# A minibinder at the surface of a DUF4440 domain-containing protein

Our target is a DUF4440 domain-containing protein, possibly just one domain of it: MKTIIPMLALVATLASCAKSGEPANVQALNQQFVQAWNSKETDKIIGMLDDNVQFAQGETRFSGKSEVGEKWVRATINTISDLRLSPRSSVADTQIAYEAGTFTVEVLPEVAGEPRGIGEGNVMLLWKKAADESWKLSYAQLEDLPVRVK

Our starting point is this 92-residue minibinder: SEEEDVRRMRRLLRELFRGNEEAVGEAKAFLEYFVRRHSYLPASEDEIRRYVRRFLERNYPDVIDDDDFDDEAFEELVQALYDMLQERAAQQ

The predicted pose of the binder on its target:
Amino acid sequence: MKTIIPMLALVATLASCAKSGEPANVQALNQQFVQAWNSKETDKIIGMLDDNVQFAQGETRFSGKSEVGEKWVRATINTISDLRLSPRSSVADTQIAYEAGTFTVEVLPEVAGEPRGIGEGNVMLLWKKAADESWKLSYAQLEDLPVRVK
Amino acid sequence: SEEEDVRRMRRLLRELFRGNEEAVGEAKAFLEYFVRRHSYLPASEDEIRRYVRRFLERNYPDVIDDDDFDDEAFEELVQALYDMLQERAAQQ
Repeated sequence: MKTIIPMLALVATLASCAKSGEPANVQALNQQFVQAWNSKETDKIIGMLDDNVQFAQGETRFSGKSEVGEKWVRATINTISDLRLSPRSSVADTQIAYEAGTFTVEVLPEVAGEPRGIGEGNVMLLWKKAADESWKLSYAQLEDLPVRVK
Repeated sequence: SEEEDVRRMRRLLRELFRGNEEAVGEAKAFLEYFVRRHSYLPASEDEIRRYVRRFLERNYPDVIDDDDFDDEAFEELVQALYDMLQERAAQQ
């Protein structure tokens, strides 16, 4: 008995899965974030936050866009200037991305003419792609050193 | 009151810095910044002590490493900062 196997057509092999997108440009996301801080664009920064964003520093934890927006962003944006990030490590894929490194800021006095300082420390910023394909900040971890007197 | 707290802090800083008014002014400004930064969740007394010690080690090592360092004034300063944070937390 000789069996002939007919050739199968491969017609519909292409359409079944969600398409891979490009990985995040985490450097560009962080540059936009830094620019918004340095321009005092508070509402823009809050618009970059995921609804479920987390913030942590030491024993301090804030959860959600409303709390993080009020207790981190609005509470601190006018106390600093000249935010700079120095990345040390970054990883990005199509759904999440992070960049970790160090930061520096100028710490502004409450009263004009009083001393200025340098704030610095470790930072990790984690971004997540939202359902609308926009990238939102999902986690910020800060570990500040004591202010350095200039 | 805030005014009383500021006067208490400045007095204790003068004791620590032996009247070096430039150092007093600098330290006051950045310890007040620390208080503002923690006004929404008061730091524990131990966390404050660690911060103030590291602040002095970083910015004024000759003061904190001196054999004549005023440990009593240091602990009173930590307590003053703790009291300031407790007052701010109670106002929220």

The binder meets the target mainly through its second and third helices. They cover a largely nonpolar patch around target Val107, Pro146, Val147 and Val149, bordered by acidic residues such as Glu110, Glu120 and Asp144. Nearby, the end of helix 2 and the following loop reach target Thr60 and Phe62.

Everything I say about structures and binding comes from computational prediction, not measurement. We compare each candidate with the working design, the best so far. Changes always refer to the binder.

## Along helix 2 and its neighbors

We begin with E26D/L41M. Binder Glu26 rests against target Pro115 and Val149, and Leu41, in the loop, against target Thr60. Predicted binding strength seems level with the working design, so we keep the starting sequence. The shorter Asp26 reaches only Pro115, while Met41 adds target Phe55 and Phe62. Gains and losses may cancel.

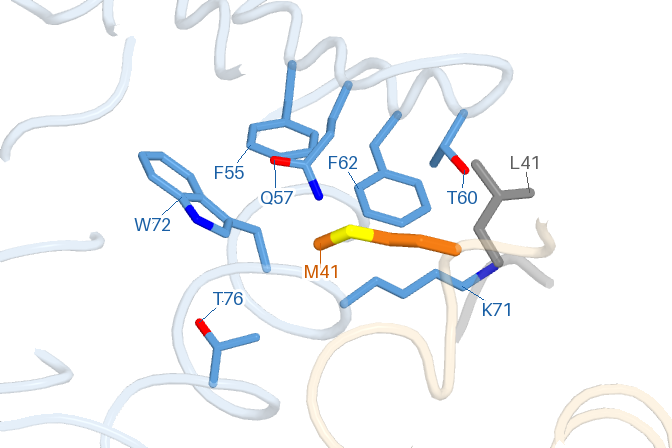
L41M near target Thr60 and Phe62, with the old binder laid onto the new pose; close-ups show the old side chain in gray, the new in orange and target residues in blue. The close-ups each come from a single predicted structure, whose polar contacts are dashed; the description keeps to bonds found in a majority of the models.

Next is Y40L, at the end of helix 2, where the tyrosine lies against target Phe62. This appears to impair predicted binding, and we set it aside. Leucine touches target Lys71 and Ala75 instead, perhaps a poor substitute for a broad ring with a hydroxyl.

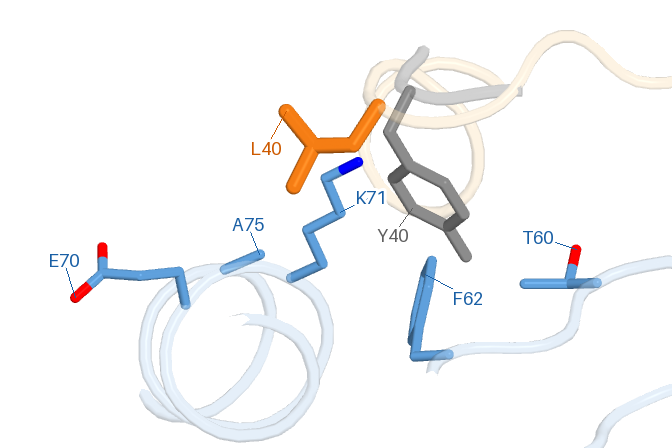
Y40L with target Phe62, Lys71 and Ala75.

Now consider Y33W/E47D. Binder Tyr33 sits against target Thr79, Val107 and Val147, while Glu47, on helix 3, contacts the similarly charged target Glu59. The binder's modelled hold is essentially unchanged, and neither change stays. Trp33 keeps both valines and hydrogen-bonds to the Thr79 backbone, but Asp47 still puts negative charge beside Glu59.

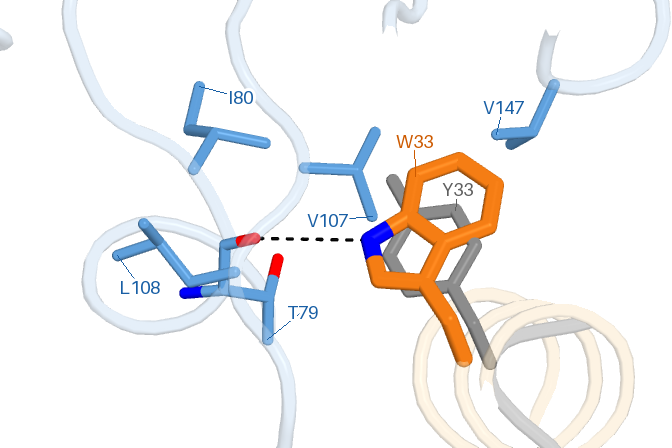
Y33W with target Thr79, Val107 and Val147.

F30W/E47R revisits that acidic position and also replaces Phe30, which nestles among target Val107, Pro115, Arg116, Gly117, Val147 and Val149. Here predicted binding is enhanced, and this becomes the working design. Trp30 keeps all those partners except Pro115, and Arg47 lies against Glu59 without the like-charge conflict. Relieving that repulsion is a plausible explanation, though the changes arrive together.

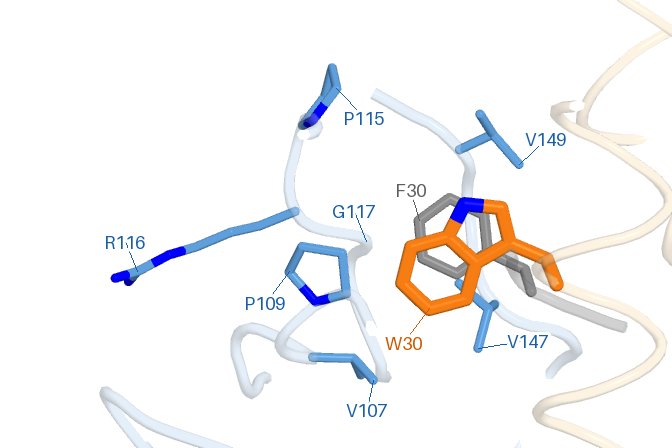
F30W with target Val107, Gly117, Val147 and Val149.

Then comes Y40F/D71E. Binder Tyr40 now touches target Phe62 and Lys71; binder Asp71, on helix 5, has no consistent target contact. With this pair in place, predicted binding is weaker, so we drop it. Phe40 keeps the same partners and Glu71 finds none, but the pose shifts and binder Arg37 loses its hydrogen bond to target Gln57. The missing hydroxyl may matter, although we cannot exclude the distant change.

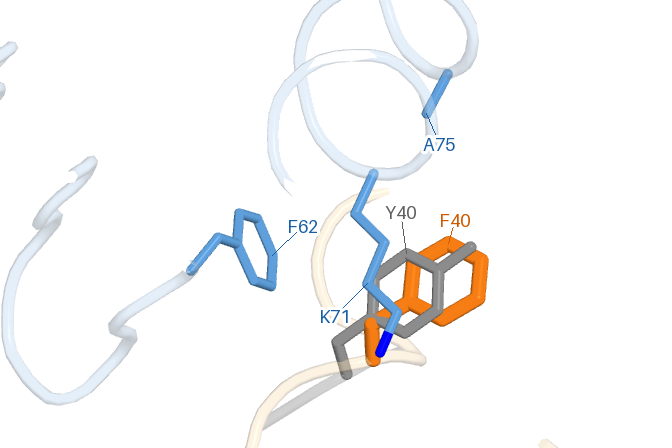
Y40F with target Phe62, Lys71 and Ala75.

## The patch around target Val147 and Val149

E26Q removes the charge from a helix 2 residue that rests on target Val149. Computed binding strength seems higher than for the working design, and we carry Gln26 forward. It touches the same valine, so contacts do not explain the gain. A neutral amide may simply be more comfortable here, on an acidic target.

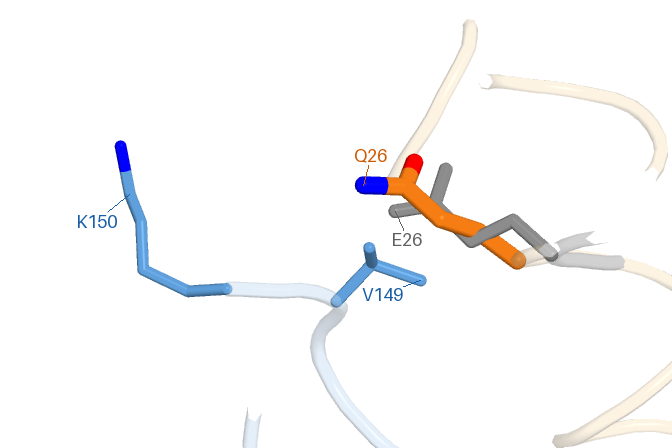
E26Q with target Val149 and Lys150.

In W30L/H38K, we replace the tryptophan against target Val107, Arg116, Gly117 and Val147, along with a histidine that has no lasting target contact. The pair appears to improve predicted binding, and both stay. Leu30 fits against Gly117, Val147 and Val149, while Lys38 still has no regular partner. Elsewhere, binder Lys28 gains a salt bridge to target Glu114 and Arg36 loses one to target Glu110. The smaller side chain may let the helix settle differently, or the added positive charge may help.

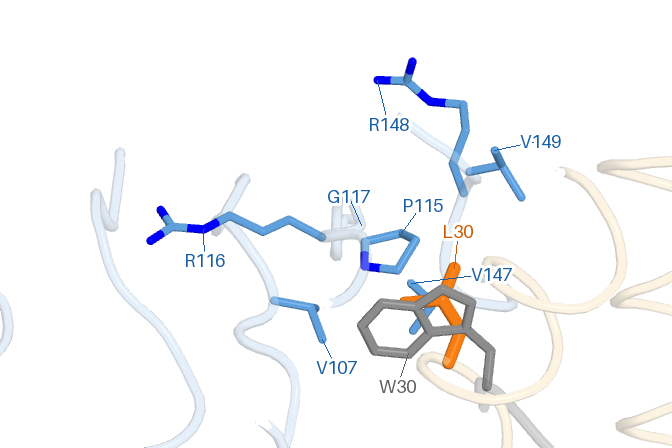
W30L with target Gly117, Val147 and Val149.

R58H takes us to helix 3. The arginine forms a salt bridge with target Glu120, hydrogen-bonds to the Pro146 backbone, and lies against Leu145 and the similarly charged Arg148. The binder's predicted hold is weaker, so arginine stays. Histidine touches only Pro146 and Arg148, and losing both polar links probably contributes.

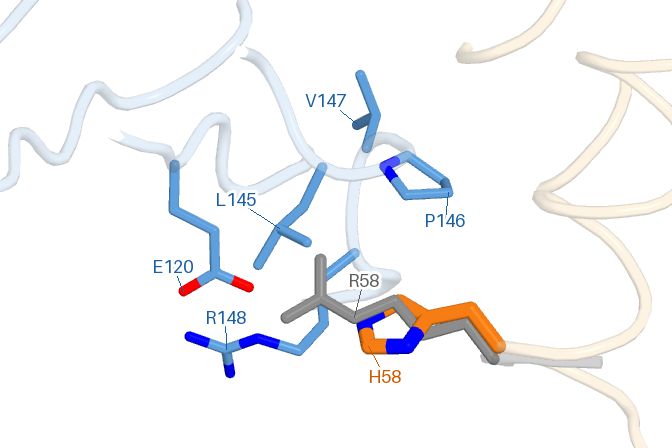
R58H with target Glu120, Pro146 and Arg148.

## Between target Thr79 and the Thr60 region

Now take Y33W/L41F. Binder Tyr33 still meets target Thr79, Val107 and Val147, while Leu41 only grazes target Glu59 and Thr60. Predicted binding is enhanced, giving us a new working design. Trp33 retains the valines and hydrogen-bonds with Thr79, including its backbone; Phe41 settles against Thr60 and Phe62. Both look useful, but remember that Y33W brought no net gain earlier, with a different partner change and background.

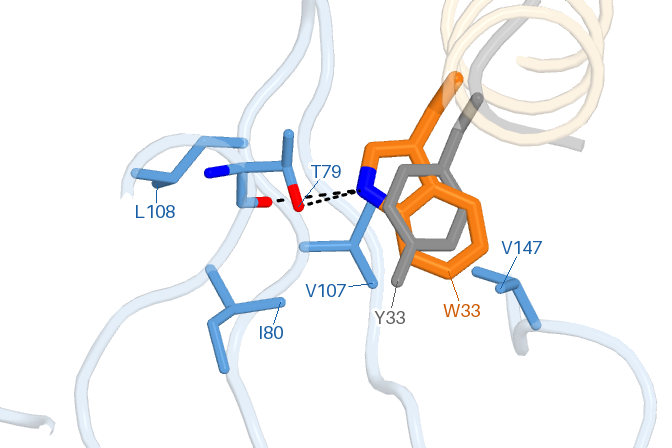
Y33W with target Thr79, Val107 and Val147.

Y40F/P42K alters the tyrosine, now against target Lys71 and Ala75, and a loop proline with no steady target contact. With these in place, modelled binding is far weaker, and we discard them. Phe40 leaves its partners and merely brushes target Gln57 and Thr60, while Lys42 brushes Glu59 and Thr60. Losing the hydroxyl, the proline's rigidity, or both may unsettle this corner.

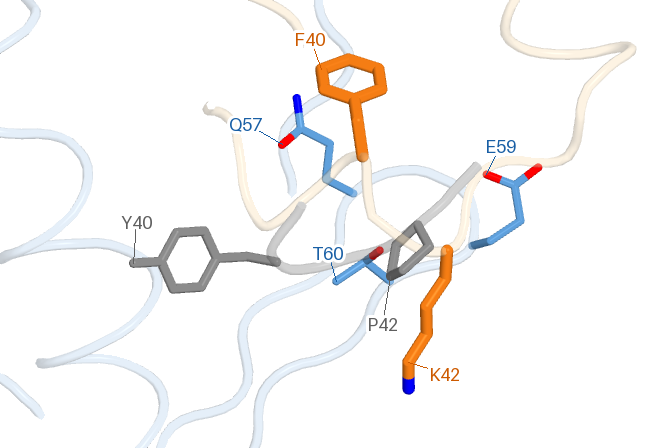
Y40F/P42K with target Gln57, Glu59 and Thr60, the old binder laid onto the new pose.

Next is A29L/R36N. Binder Ala29 lightly touches target Pro109, Glu114 and Pro115; Arg36 lies along target Thr79 and Glu110 and hydrogen-bonds to the Leu108 backbone. Predicted binding strength seems much lower, so neither stays. Asn36 makes only a hydrogen bond to Glu110. Leu29 presses against Glu114 and Pro115, and the salt bridges from binder Arg10 and Lys28 to Glu114 vanish. Crowding at 29 or lost reach at 36 could be responsible.

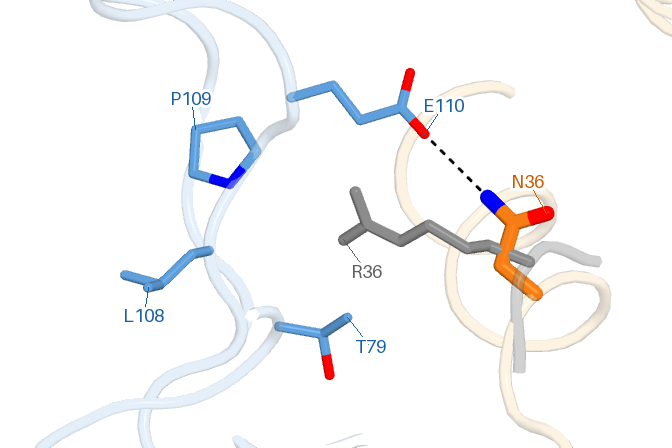
R36N with target Thr79, Leu108 and Glu110.

## The acidic rim and the patch it surrounds

E2D/R58T shortens a helix 1 glutamate near target Glu110 and replaces the arginine that links to target Glu120 and Pro146. The pair appears to leave predicted binding about the same, and the working design stands. Thr58 touches only target Arg148. However, Asp2 no longer sits close to Glu110, and binder Lys38 gains a salt bridge to target Asp144. These may compensate, so the arginine's links look helpful but replaceable.

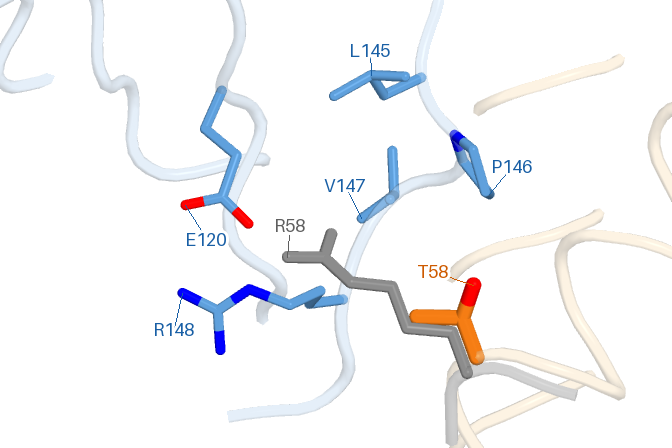
R58T with target Glu120, Pro146 and Arg148.

W33Q/A43V replaces the tryptophan bonded to target Thr79 and resting on Val107 and Val147, plus a loop alanine with no regular target partner. The binder's computed hold is far weaker, and we keep neither. Gln33 touches Thr79, Val107 and Leu108 but loses Val147. It hydrogen-bonds to the Leu108 backbone, while binder Arg36 no longer does. Val43 just skims target Glu59. I suspect the missing aromatic surface, though the valine could contribute.

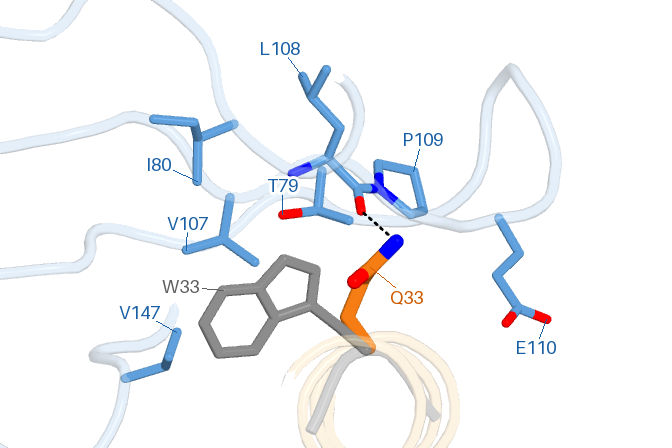
W33Q with target Thr79, Val107, Leu108 and Val147.

In K28R/Y40I, the old lysine forms a salt bridge with target Glu114, and the tyrosine rests on target Lys71 and Ala75. Predicted binding is sharply diminished, so we reject the pair. Arg28 keeps the salt bridge, although binder Arg10 loses its own. Ile40 moves to target Phe55 and Phe62, with a backbone hydrogen bond to Thr60. That relocation suggests again that tyrosine helps position this end of the helix, though Arg28 may share the blame.

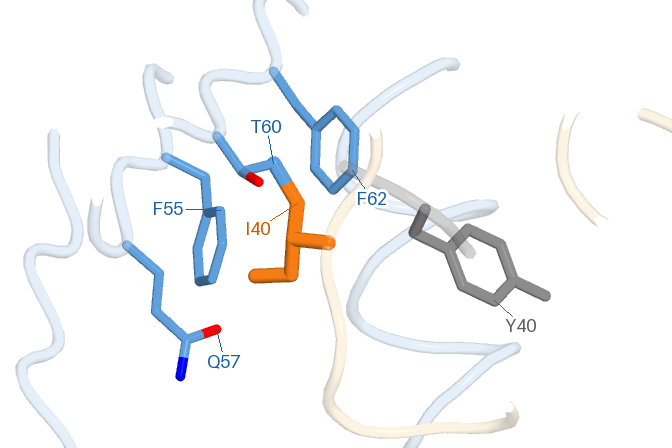
Y40I with target Phe55, Thr60 and Phe62, the old binder laid onto the new pose.

K38Q/F55M changes two lightly engaged residues: binder Lys38 grazes target Thr60, and binder Phe55 grazes target Pro146, Val147 and Val149. With these in place, predicted binding is much weaker, and the working design stays. Gln38 and Met55 make similarly faint contacts, which hardly explain the drop. Elsewhere, binder Leu30 leaves target Gly117 and the Arg10 salt bridge to target Glu114 disappears, hinting at an indirect effect through charge or helix packing.

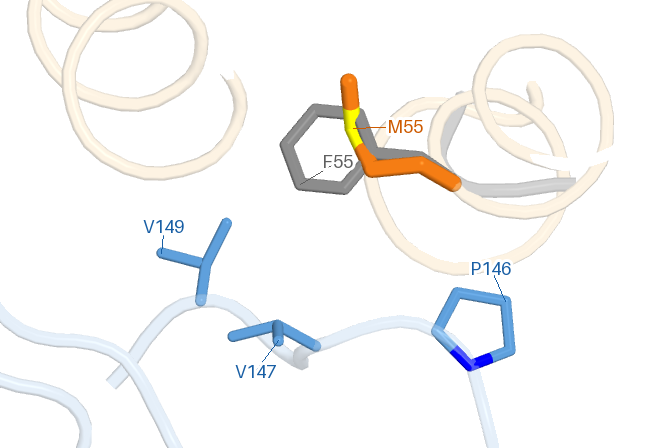
F55M with target Pro146, Val147 and Val149.

## What this target wants

Our best design carries E26Q/F30L/Y33W/H38K/L41F/E47R, has a confidently modelled interface, and is predicted to bind far better than the start: SEEEDVRRMRRLLRELFRGNEEAVGQAKALLEWFVRRKSYFPASEDRIRRYVRRFLERNYPDVIDDDDFDDEAFEELVQALYDMLQERAAQQ

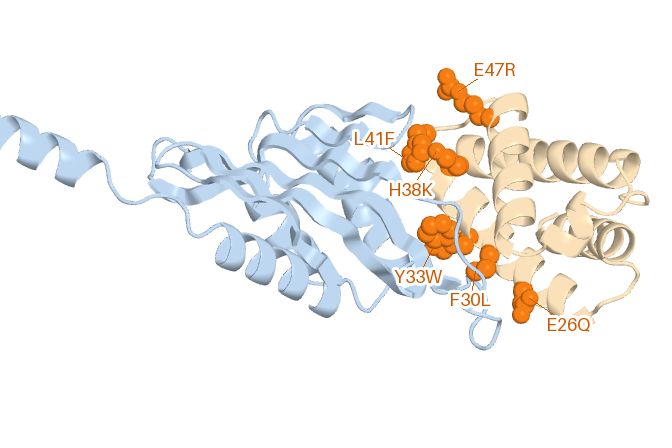
The whole final complex, with the target in pale blue, the binder in pale orange and side chains that differ from the start as orange spheres.

The predictions favor nonpolar cover over the target's valine patch: leucine at binder position 30, a large aromatic at 33, and neutral glutamine at 26 alongside. Toward target Thr60, Phe62 and Lys71, they favor Tyr40 and Phe41. Every candidate replacing Tyr40 fares worse, though only leucine is tested alone.

Around the rim, they favor long, positive side chains: binder Arg10 and Lys28 at target Glu114, Arg36 by Leu108 and Glu110, Arg37 at Asp144, Arg47 at Glu59, and Arg58 at Glu120. Binder Asn59, never varied, hydrogen-bonds to the backbone of target Val147 and Val149.

They argue against histidine at 58 and, more tentatively because the changes come in pairs, against an acid at 47, glutamine at 33, or a bulkier 29 with a shorter 36. They also favor keeping binder Lys38 and Phe55, whose light contacts may understate their role.